# Mutating a minibinder against a Coccomyxa cupin

The target is a cupin type-2 domain-containing protein from Coccomyxa.

Target sequence: MALTVEKWDSNAHGELNRPAMLRKLQNEGYDTTVYTFGPGTVFGDHSHSVDKKDAILGGRFLFRMGGEEVILEPGDQLEVPKGKTHYAACVGSEPVTFVDASRY

Starting binder sequence: SLSPEERKRLEAEAEADMKKYMKENPDKYLDEDGNPELNPETIDELIDYFREKYGPNSDMYKVAKKMLEDKVYNPV

The predicted pose of the binder on its target:
């Protein structure tokens, strides 16, 4: 399964910033929590029992699922279906700030 | 051992309790706009909250601890 990265659409949502990203995701029906993790943080292979969307606000975030891998940058969003095993890591020299969006 | 239905119910109760507790302590758990914002330190504090409230041997604490530990190790 190819990874589909949703890019930030500034025509639809204005300039990228935390309030705008949170509003966009909440309008899609997600509960949101913001996380910040330092460079080199690794989230080894795992899965969740709920549908999630990862959205990046800062830093660079490696994401691997289904044998495909991408680097997510600020504004990038990626849906993670429940039950799908994936791996992620904070790469680069900056902390990663991302939104964990969960829909039940 | 808990049935899947009992576990799901306890997870929902733990989420609701945690959200209420975070709203009661906004300087620690919410950003300036009132949205939840967490890191490993605040997650550990939430685990301690459940341990003190429900006791270390309760099903609620065990479910909440696992749920919160998943947020530290698997938030994505």
């Amino acid at each position: 399964m190819a990874l589909t990265v949703e890019k930030w659409d500034s025509n639809a949502h204005g300039e990228l910033n935390r309030p705008a990203m949170l509003r966009k995701l909440q309008n899609e029906g997600y509960d949101t929590t913001v996380y910040t993790f330092g460079p080199g943080t690794v989230f080894g292979d795992h899965s969740h029992s709920v549908d999630k969307k990862d959205a990046i606000l800062g830093g660079r975030f490696l994401f691997r699922m289904g044998g495909e891998e991408v680097i997510l940058e600020p504004g990038d969003q990626l849906e993670v279906p429940k039950g799908k095993t994936h791996y992620a890591a904070c790469v680069g020299s900056e902390p990663v700030t991302f939104v964990d969006a969960s829909r039940y | 051992s808990l049935s899947p239905e009992e576990r799901k119910r306890l997870e929902a109760e733990a989420e609701a309790d945690m959200k209420k507790y975070m709203k009661e302590n906004p300087d620690k758990y919410l950003d300036e706009d009132g949205n939840p914002e967490l890191n490993p330190e605040t997650i550990d504090e939430l685990i301690d909250y459940f341990r003190e409230k429900y006791g270390p041997n309760s099903d609620m604490y065990k479910v909440a601890k696992k749920m919160l530990e998943d947020k530290v190790y698997n938030p994505v």

All structures and binding outcomes here are computed predictions, and none is measured experimentally.

## 1. V72L

Val72 lies in helix 3 of the starting binder, which has no reliable pose on the target. The variant ranks far better and becomes the parent. Leu72 only grazes the target's Phe37 and Phe43, so direct contact hardly explains the gain. The longer side chain may help seat the helix.

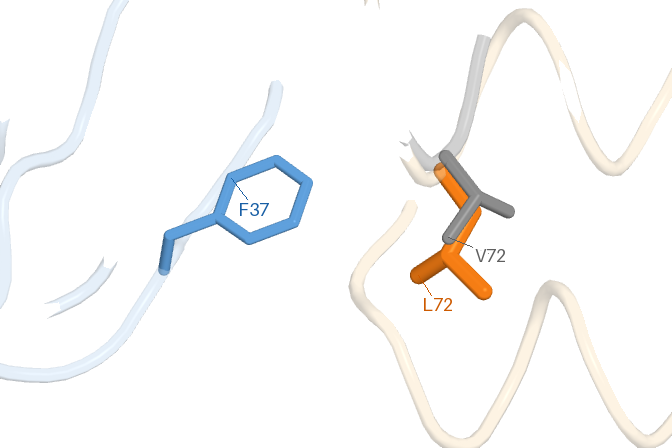
V72L near target Phe37, with the old side chain gray, the new one orange and target residues blue. The close-ups each come from a single predicted structure, whose polar contacts are dashed; the text counts only contacts that most of the models share.

## 2. Y29F+P40L+Y73Q

In the parent, loop residue Tyr29 makes no lasting target contact, Pro40 in helix 2 rests on the target's Phe37, and Tyr73 in helix 3 brushes its Phe43. The calculation strongly disfavors the combination. The pose becomes uncertain, and no single mutation can be blamed.

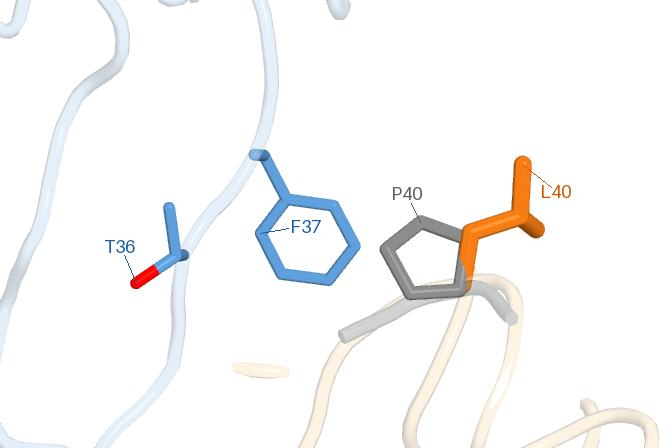
P40L beside target Thr36 and Phe37.

## 3. K71P

Lys71, in helix 3, lies against the target's Tyr35. This variant scores far below the parent. Pro71 just reaches the target's His46, and binder Glu15 ends up near the like-charged target Asp31. Proline lacks a backbone NH and a long side chain, so it probably disturbs both helix and packing.

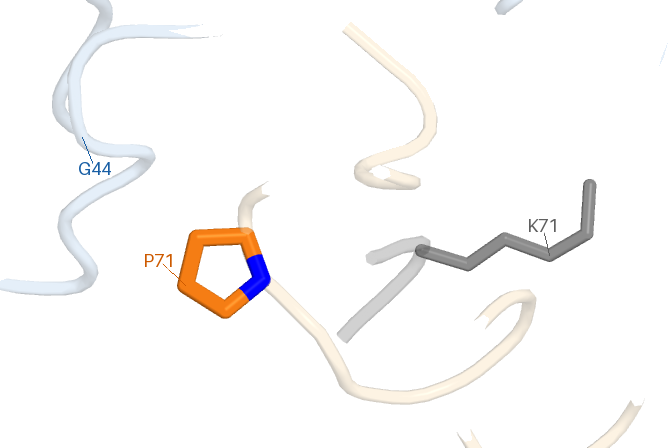
K71P near target Gly44, with the old binder superimposed on the new pose.

## 4. E37I

The binder's loop residue Glu37 forms a salt bridge with the target's Arg18 and leans on its Val34. Isoleucine here is expected to hurt. It packs against both residues, but that apparently cannot replace the charge pairing.

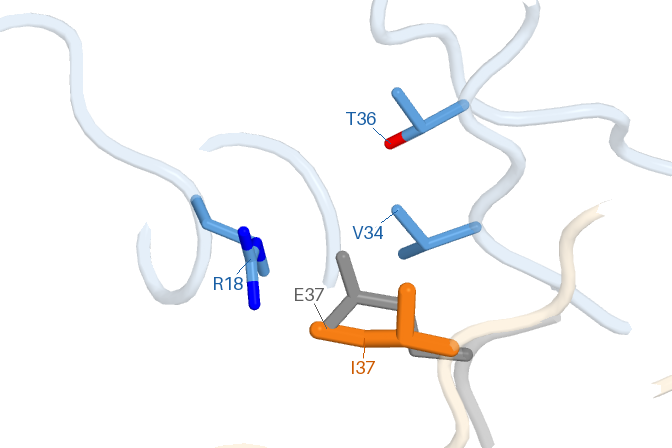
E37I with target Arg18, Val34 and Thr36.

## 5. L38W

Leu38, in the same loop, sits against Thr33 and Tyr35 on a target strand, and its backbone hydrogen-bonds to the backbones of Val34 and Thr36. The variant is a much poorer predicted binder, with no dependable pose. Tryptophan's fused rings may be too bulky to let the backbones pair.

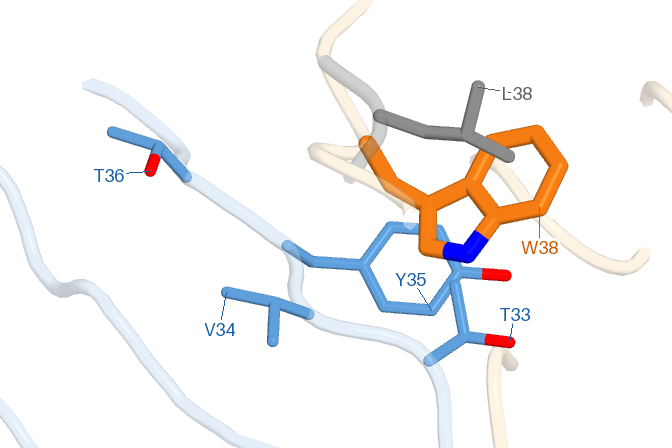
L38W superimposed on the parent's pose, by target Thr33, Val34, Tyr35 and Thr36.

## 6. P75I

Pro75, in the binder's terminal loop, nestles among the target's Tyr35, Phe37, Phe43 and Phe98. Isoleucine ranks far worse, and the binder cannot be placed with confidence. Hydrophobicity alone seems insufficient: proline's compact ring probably fits this aromatic cluster while restraining the backbone.

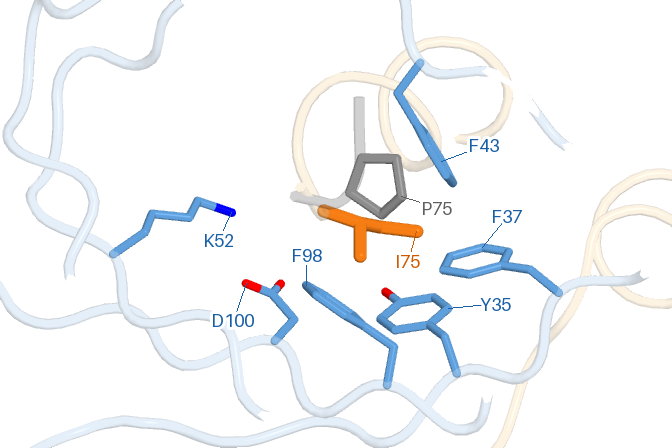
P75I among target Tyr35, Phe37, Phe43, Lys52, Phe98 and Asp100.

## 7. I43A

The binder's Ile43, in helix 2, has only slight contact with the target's Tyr35. Alanine is expected to hurt badly, and leaves the pose unresolved. So small a contact does not explain this, though Ile43 may support the binder's own fold.

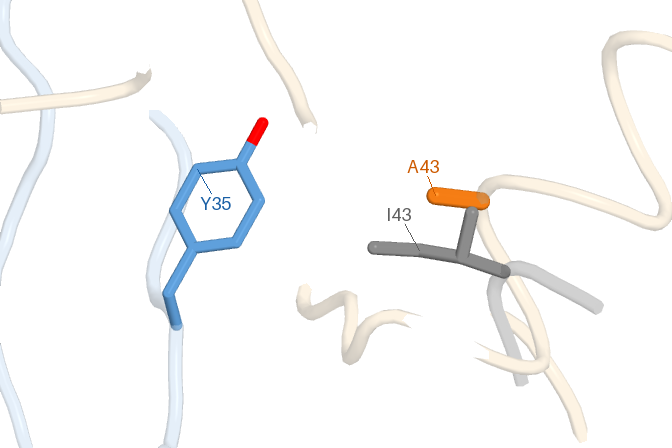
I43A near target Tyr35.

## 8. L38Y

This mutation again replaces Leu38, which lies on the target's Thr33 and Tyr35 and pairs its backbone with Val34 and Thr36. The calculation favors tyrosine, and the variant becomes the parent.

Tyr38 keeps those contacts, and binder Glu37 gains a hydrogen bond to target Thr36. Meanwhile binder Asn35 leaves target Leu22, and binder Pro36 loses its backbone bond to target Val34. A single flat ring may cover the strand better than leucine does, without tryptophan's bulk.

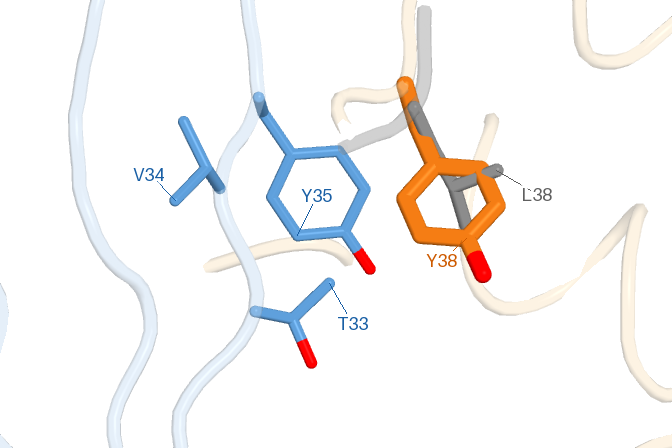
L38Y against target Thr33, Val34 and Tyr35.

## 9. Y38F

Phenylalanine removes the hydroxyl from Tyr38, which packs against the target's Thr33 and Tyr35. The variant scores about level with the parent, so tyrosine stays. Packing and backbone hydrogen bonds are preserved, suggesting that the ring matters and the hydroxyl adds little.

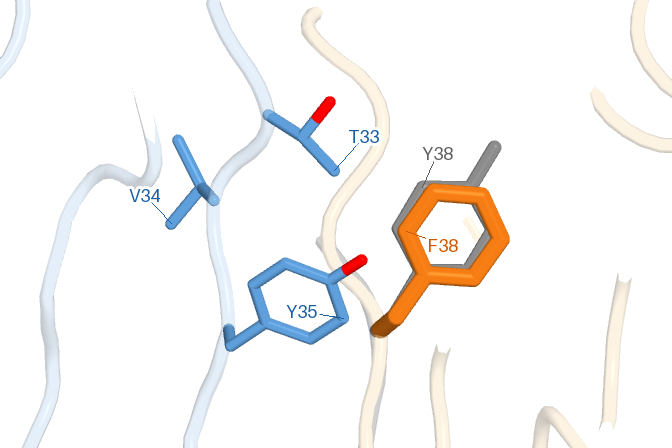
Y38F against target Thr33, Val34 and Tyr35.

## 10. D33E+E37K+K71L

The binder's loop residue Asp33 skims target Pro19, its Glu37 engages target Arg18, Val34 and Thr36, and its Lys71 rests on target Tyr35. Together the mutations rank far worse, with no trustworthy pose. Putting a positive lysine opposite Arg18 is a plausible cause, but the other mutations may contribute.

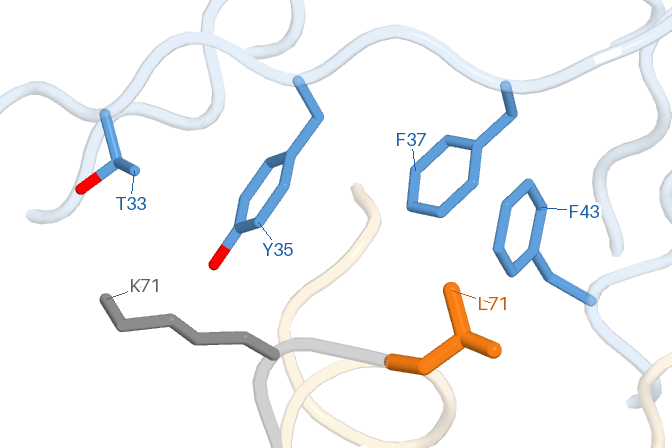
K71L with target Thr33, Tyr35, Phe37 and Phe43.

## 11. E37S+P40Q+P75S

These mutations replace the binder's Glu37, which pairs with target Arg18, Pro40, which lies on target Phe37, and Pro75, which occupies the aromatic cluster. The variant scores far below the parent.

Ser37 merely brushes Arg18 and Val34, Gln40 has no persistent contact, and Ser75 packs against Tyr35 and Asp100, losing the phenylalanines. The backbone of binder Asn74 gains a hydrogen bond to target Lys52, while binder Val76 leaves target Asp54. The lost salt bridge and nonpolar packing could both contribute.

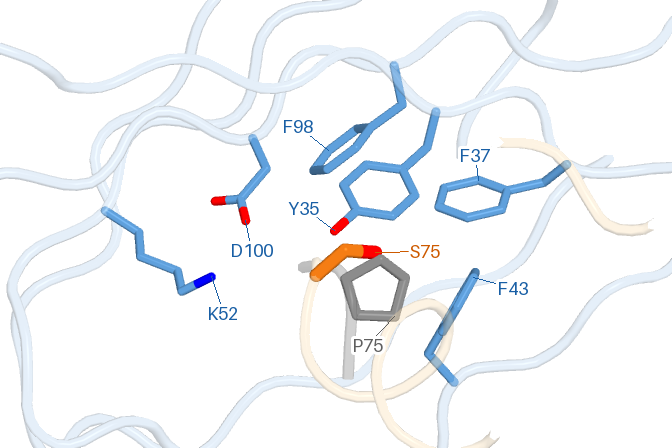
P75S among target Tyr35, Phe37, Phe43, Lys52, Phe98 and Asp100.

## 12. D33Y

The binder's Asp33 makes only glancing contact with the target's Pro19. Tyrosine gives a poorer predicted binder. Its ring lies against both Arg18 and Pro19 on a target helix, so the added packing does not account for the result. Removing a negative charge near Arg18 may carry a cost.

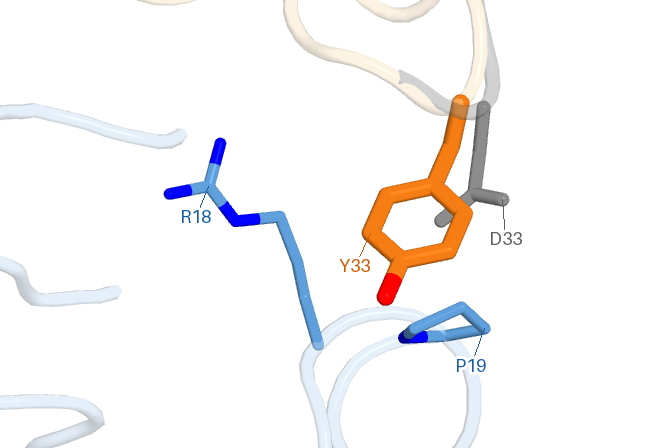
D33Y beside target Arg18 and Pro19.

## 13. E37R

Arginine replaces the binder's Glu37, the salt-bridge partner of target Arg18 and a hydrogen-bond partner of target Thr36. It is heavily disfavored, and no convincing pose emerges. Charge reversal likely turns attraction into repulsion, consistent with a larger penalty than neutral isoleucine incurred.

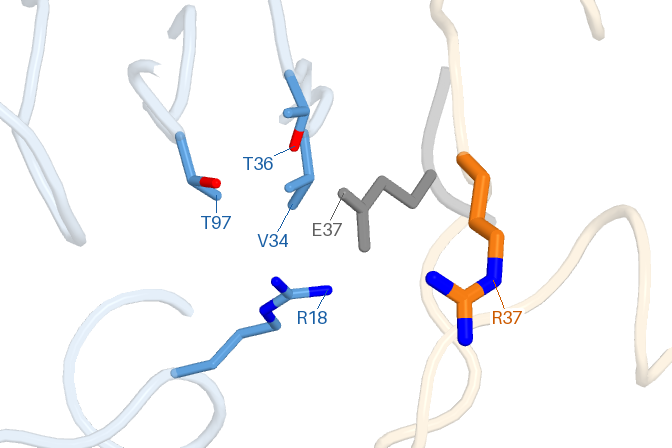
E37R superimposed on the parent's pose, near target Arg18, Val34, Thr36 and Thr97.

## 14. E37T+Y73F+P75M

In the parent, Glu37 pairs with the target's Arg18, Tyr73 lightly touches its Phe43, and Pro75 sits among its aromatic rings. The variant ranks much worse and has no settled placement. Mutating Glu37 or Pro75 alone has already proved costly, so this says little about Y73F.

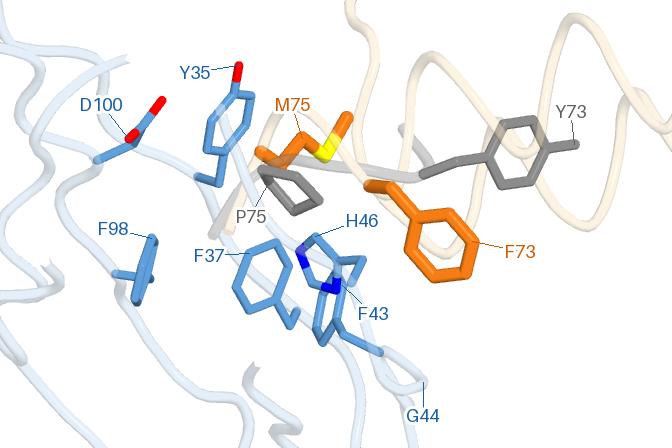
P75M and Y73F with target Tyr35, Phe37, Phe43, Gly44, His46, Phe98 and Asp100.

## 15. P40A

The binder's Pro40 packs against the target's Phe37. With alanine, the design scores below the parent. Ala40 only grazes target Thr36 and Phe37. Proline's ring probably offers a better surface to the phenylalanine, and may also steady helix 2.

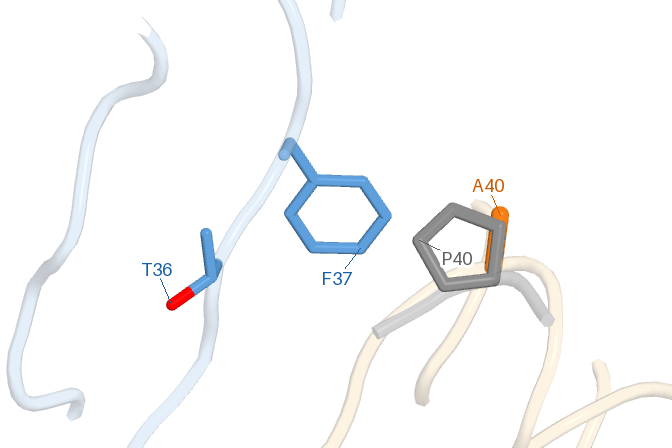
P40A beside target Thr36 and Phe37.

## 16. P75K

Lysine replaces Pro75 amid the target's Tyr35, Phe37, Phe43 and Phe98. It is expected to hurt severely, and the pose becomes unreliable. A long, charged side chain seems ill suited to this cluster, although isoleucine's similar result suggests that losing proline's shape is enough.

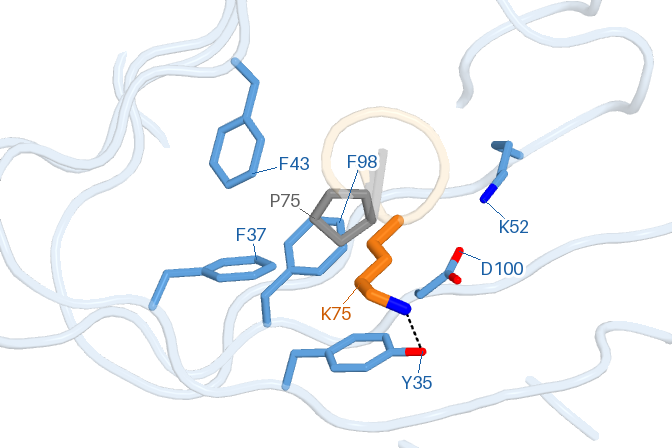
P75K among target Tyr35, Phe37, Phe43, Lys52, Phe98 and Asp100.

## 17. D33Y+Y38F+M67I

The binder's Asp33 skims target Pro19, its Tyr38 covers target Thr33 and Tyr35, and its Met67, in helix 3, makes no sustained target contact. The combination is a better predicted binder and becomes the parent.

Tyr33 packs against Arg18 and Pro19, Phe38 retains the strand contacts, and Ile67 likewise stays clear of the target. On their own, D33Y ranked worse and Y38F made no clear difference. The gain could come from an indirect effect of M67I or from the mutations acting together, but M67I has not been tested alone.

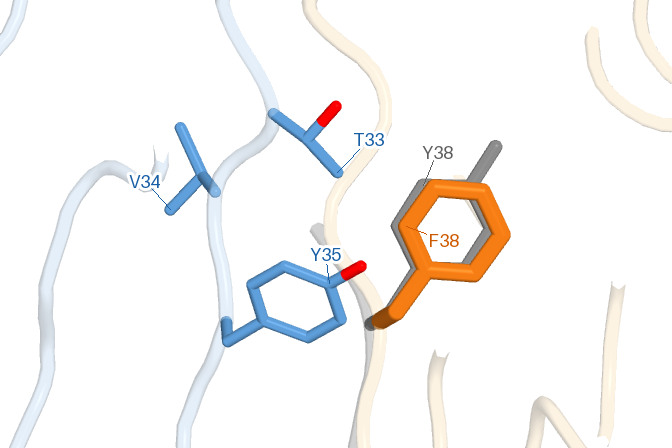
Y38F with target Thr33, Val34 and Tyr35.

## 18. F38L+P40A+Y73H

In the new parent, Phe38 lies on the target's Thr33 and Tyr35, Pro40 rests on its Phe37, and Tyr73 brushes its Phe43. The variant ranks worse.

Leu38 keeps the backbone bonds and Tyr35 but loses Thr33. Ala40 makes only faint contact with Phe37, as does His73 with Phe43. Thinner packing at positions 38 and 40 would fit the earlier single mutations, though their shares cannot be separated.

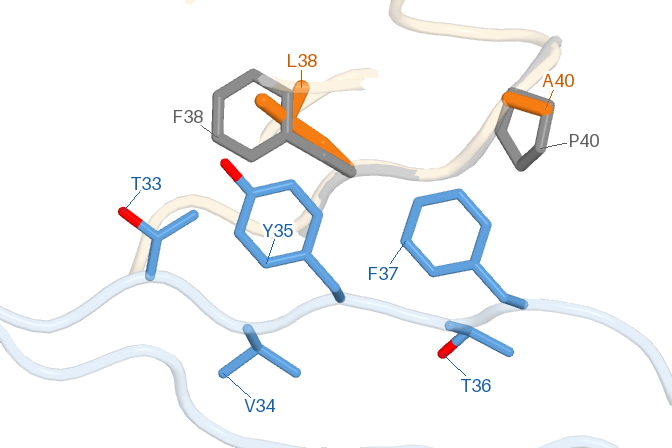
F38L and P40A along target Thr33, Val34, Tyr35, Thr36 and Phe37.

## What the predictions favor

The best design is variant 17, which carries D33Y+L38F+M67I+V72L relative to the start. It ranks far above the starting binder, and its modelled interface is confident.

Final binder sequence: SLSPEERKRLEAEAEADMKKYMKENPDKYLDEYGNPEFNPETIDELIDYFREKYGPNSDMYKVAKKILEDKLYNPV

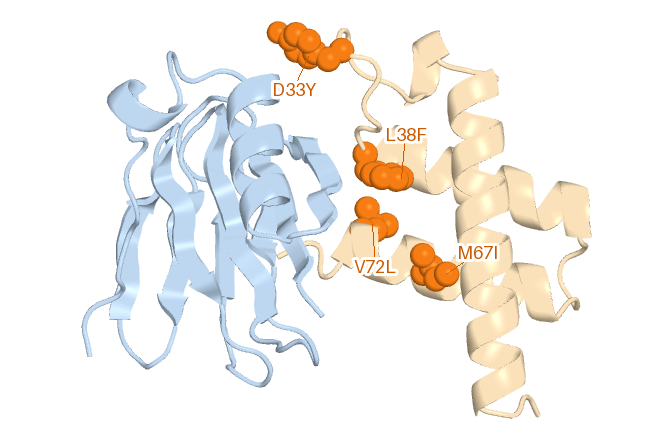
The whole final complex, with the target pale blue, the binder pale orange and side chains that differ from the start as orange spheres.

Along the target's strand from Thr33 to Phe37, the predictions favor backbone pairing with Val34 and Thr36, and a single aromatic ring, phenylalanine or tyrosine, at binder position 38. Binder Pro40 adds packing against Phe37, and binder Lys71 against Tyr35.

On the neighboring target helix, Arg18 calls for negative charge. Binder Glu37 supplies it, and binder Asp31 also forms a salt bridge there in the final model. Binder Asn35 again rests on target Leu22, while binder Tyr33 covers Arg18 and Pro19 but is favored only in combination.

The target's aromatic cluster of Tyr35, Phe37, Phe43 and Phe98 favors proline at binder position 75. Beside it, binder Asn74 lies against target His46. Binder Val76 packs against target Phe43, Asp54, Phe61 and Phe98, and its backbone hydrogen-bonds to His46, His48 and His86. Neither of these two binder residues is mutated, so their preferences are untested.

The predictions also favor keeping the binder's Leu72 and Ile43, despite their slight contact with the target. They argue against removing or reversing the charge at binder position 37, placing tryptophan at 38 or proline at 71, shrinking Pro40 and replacing Pro75.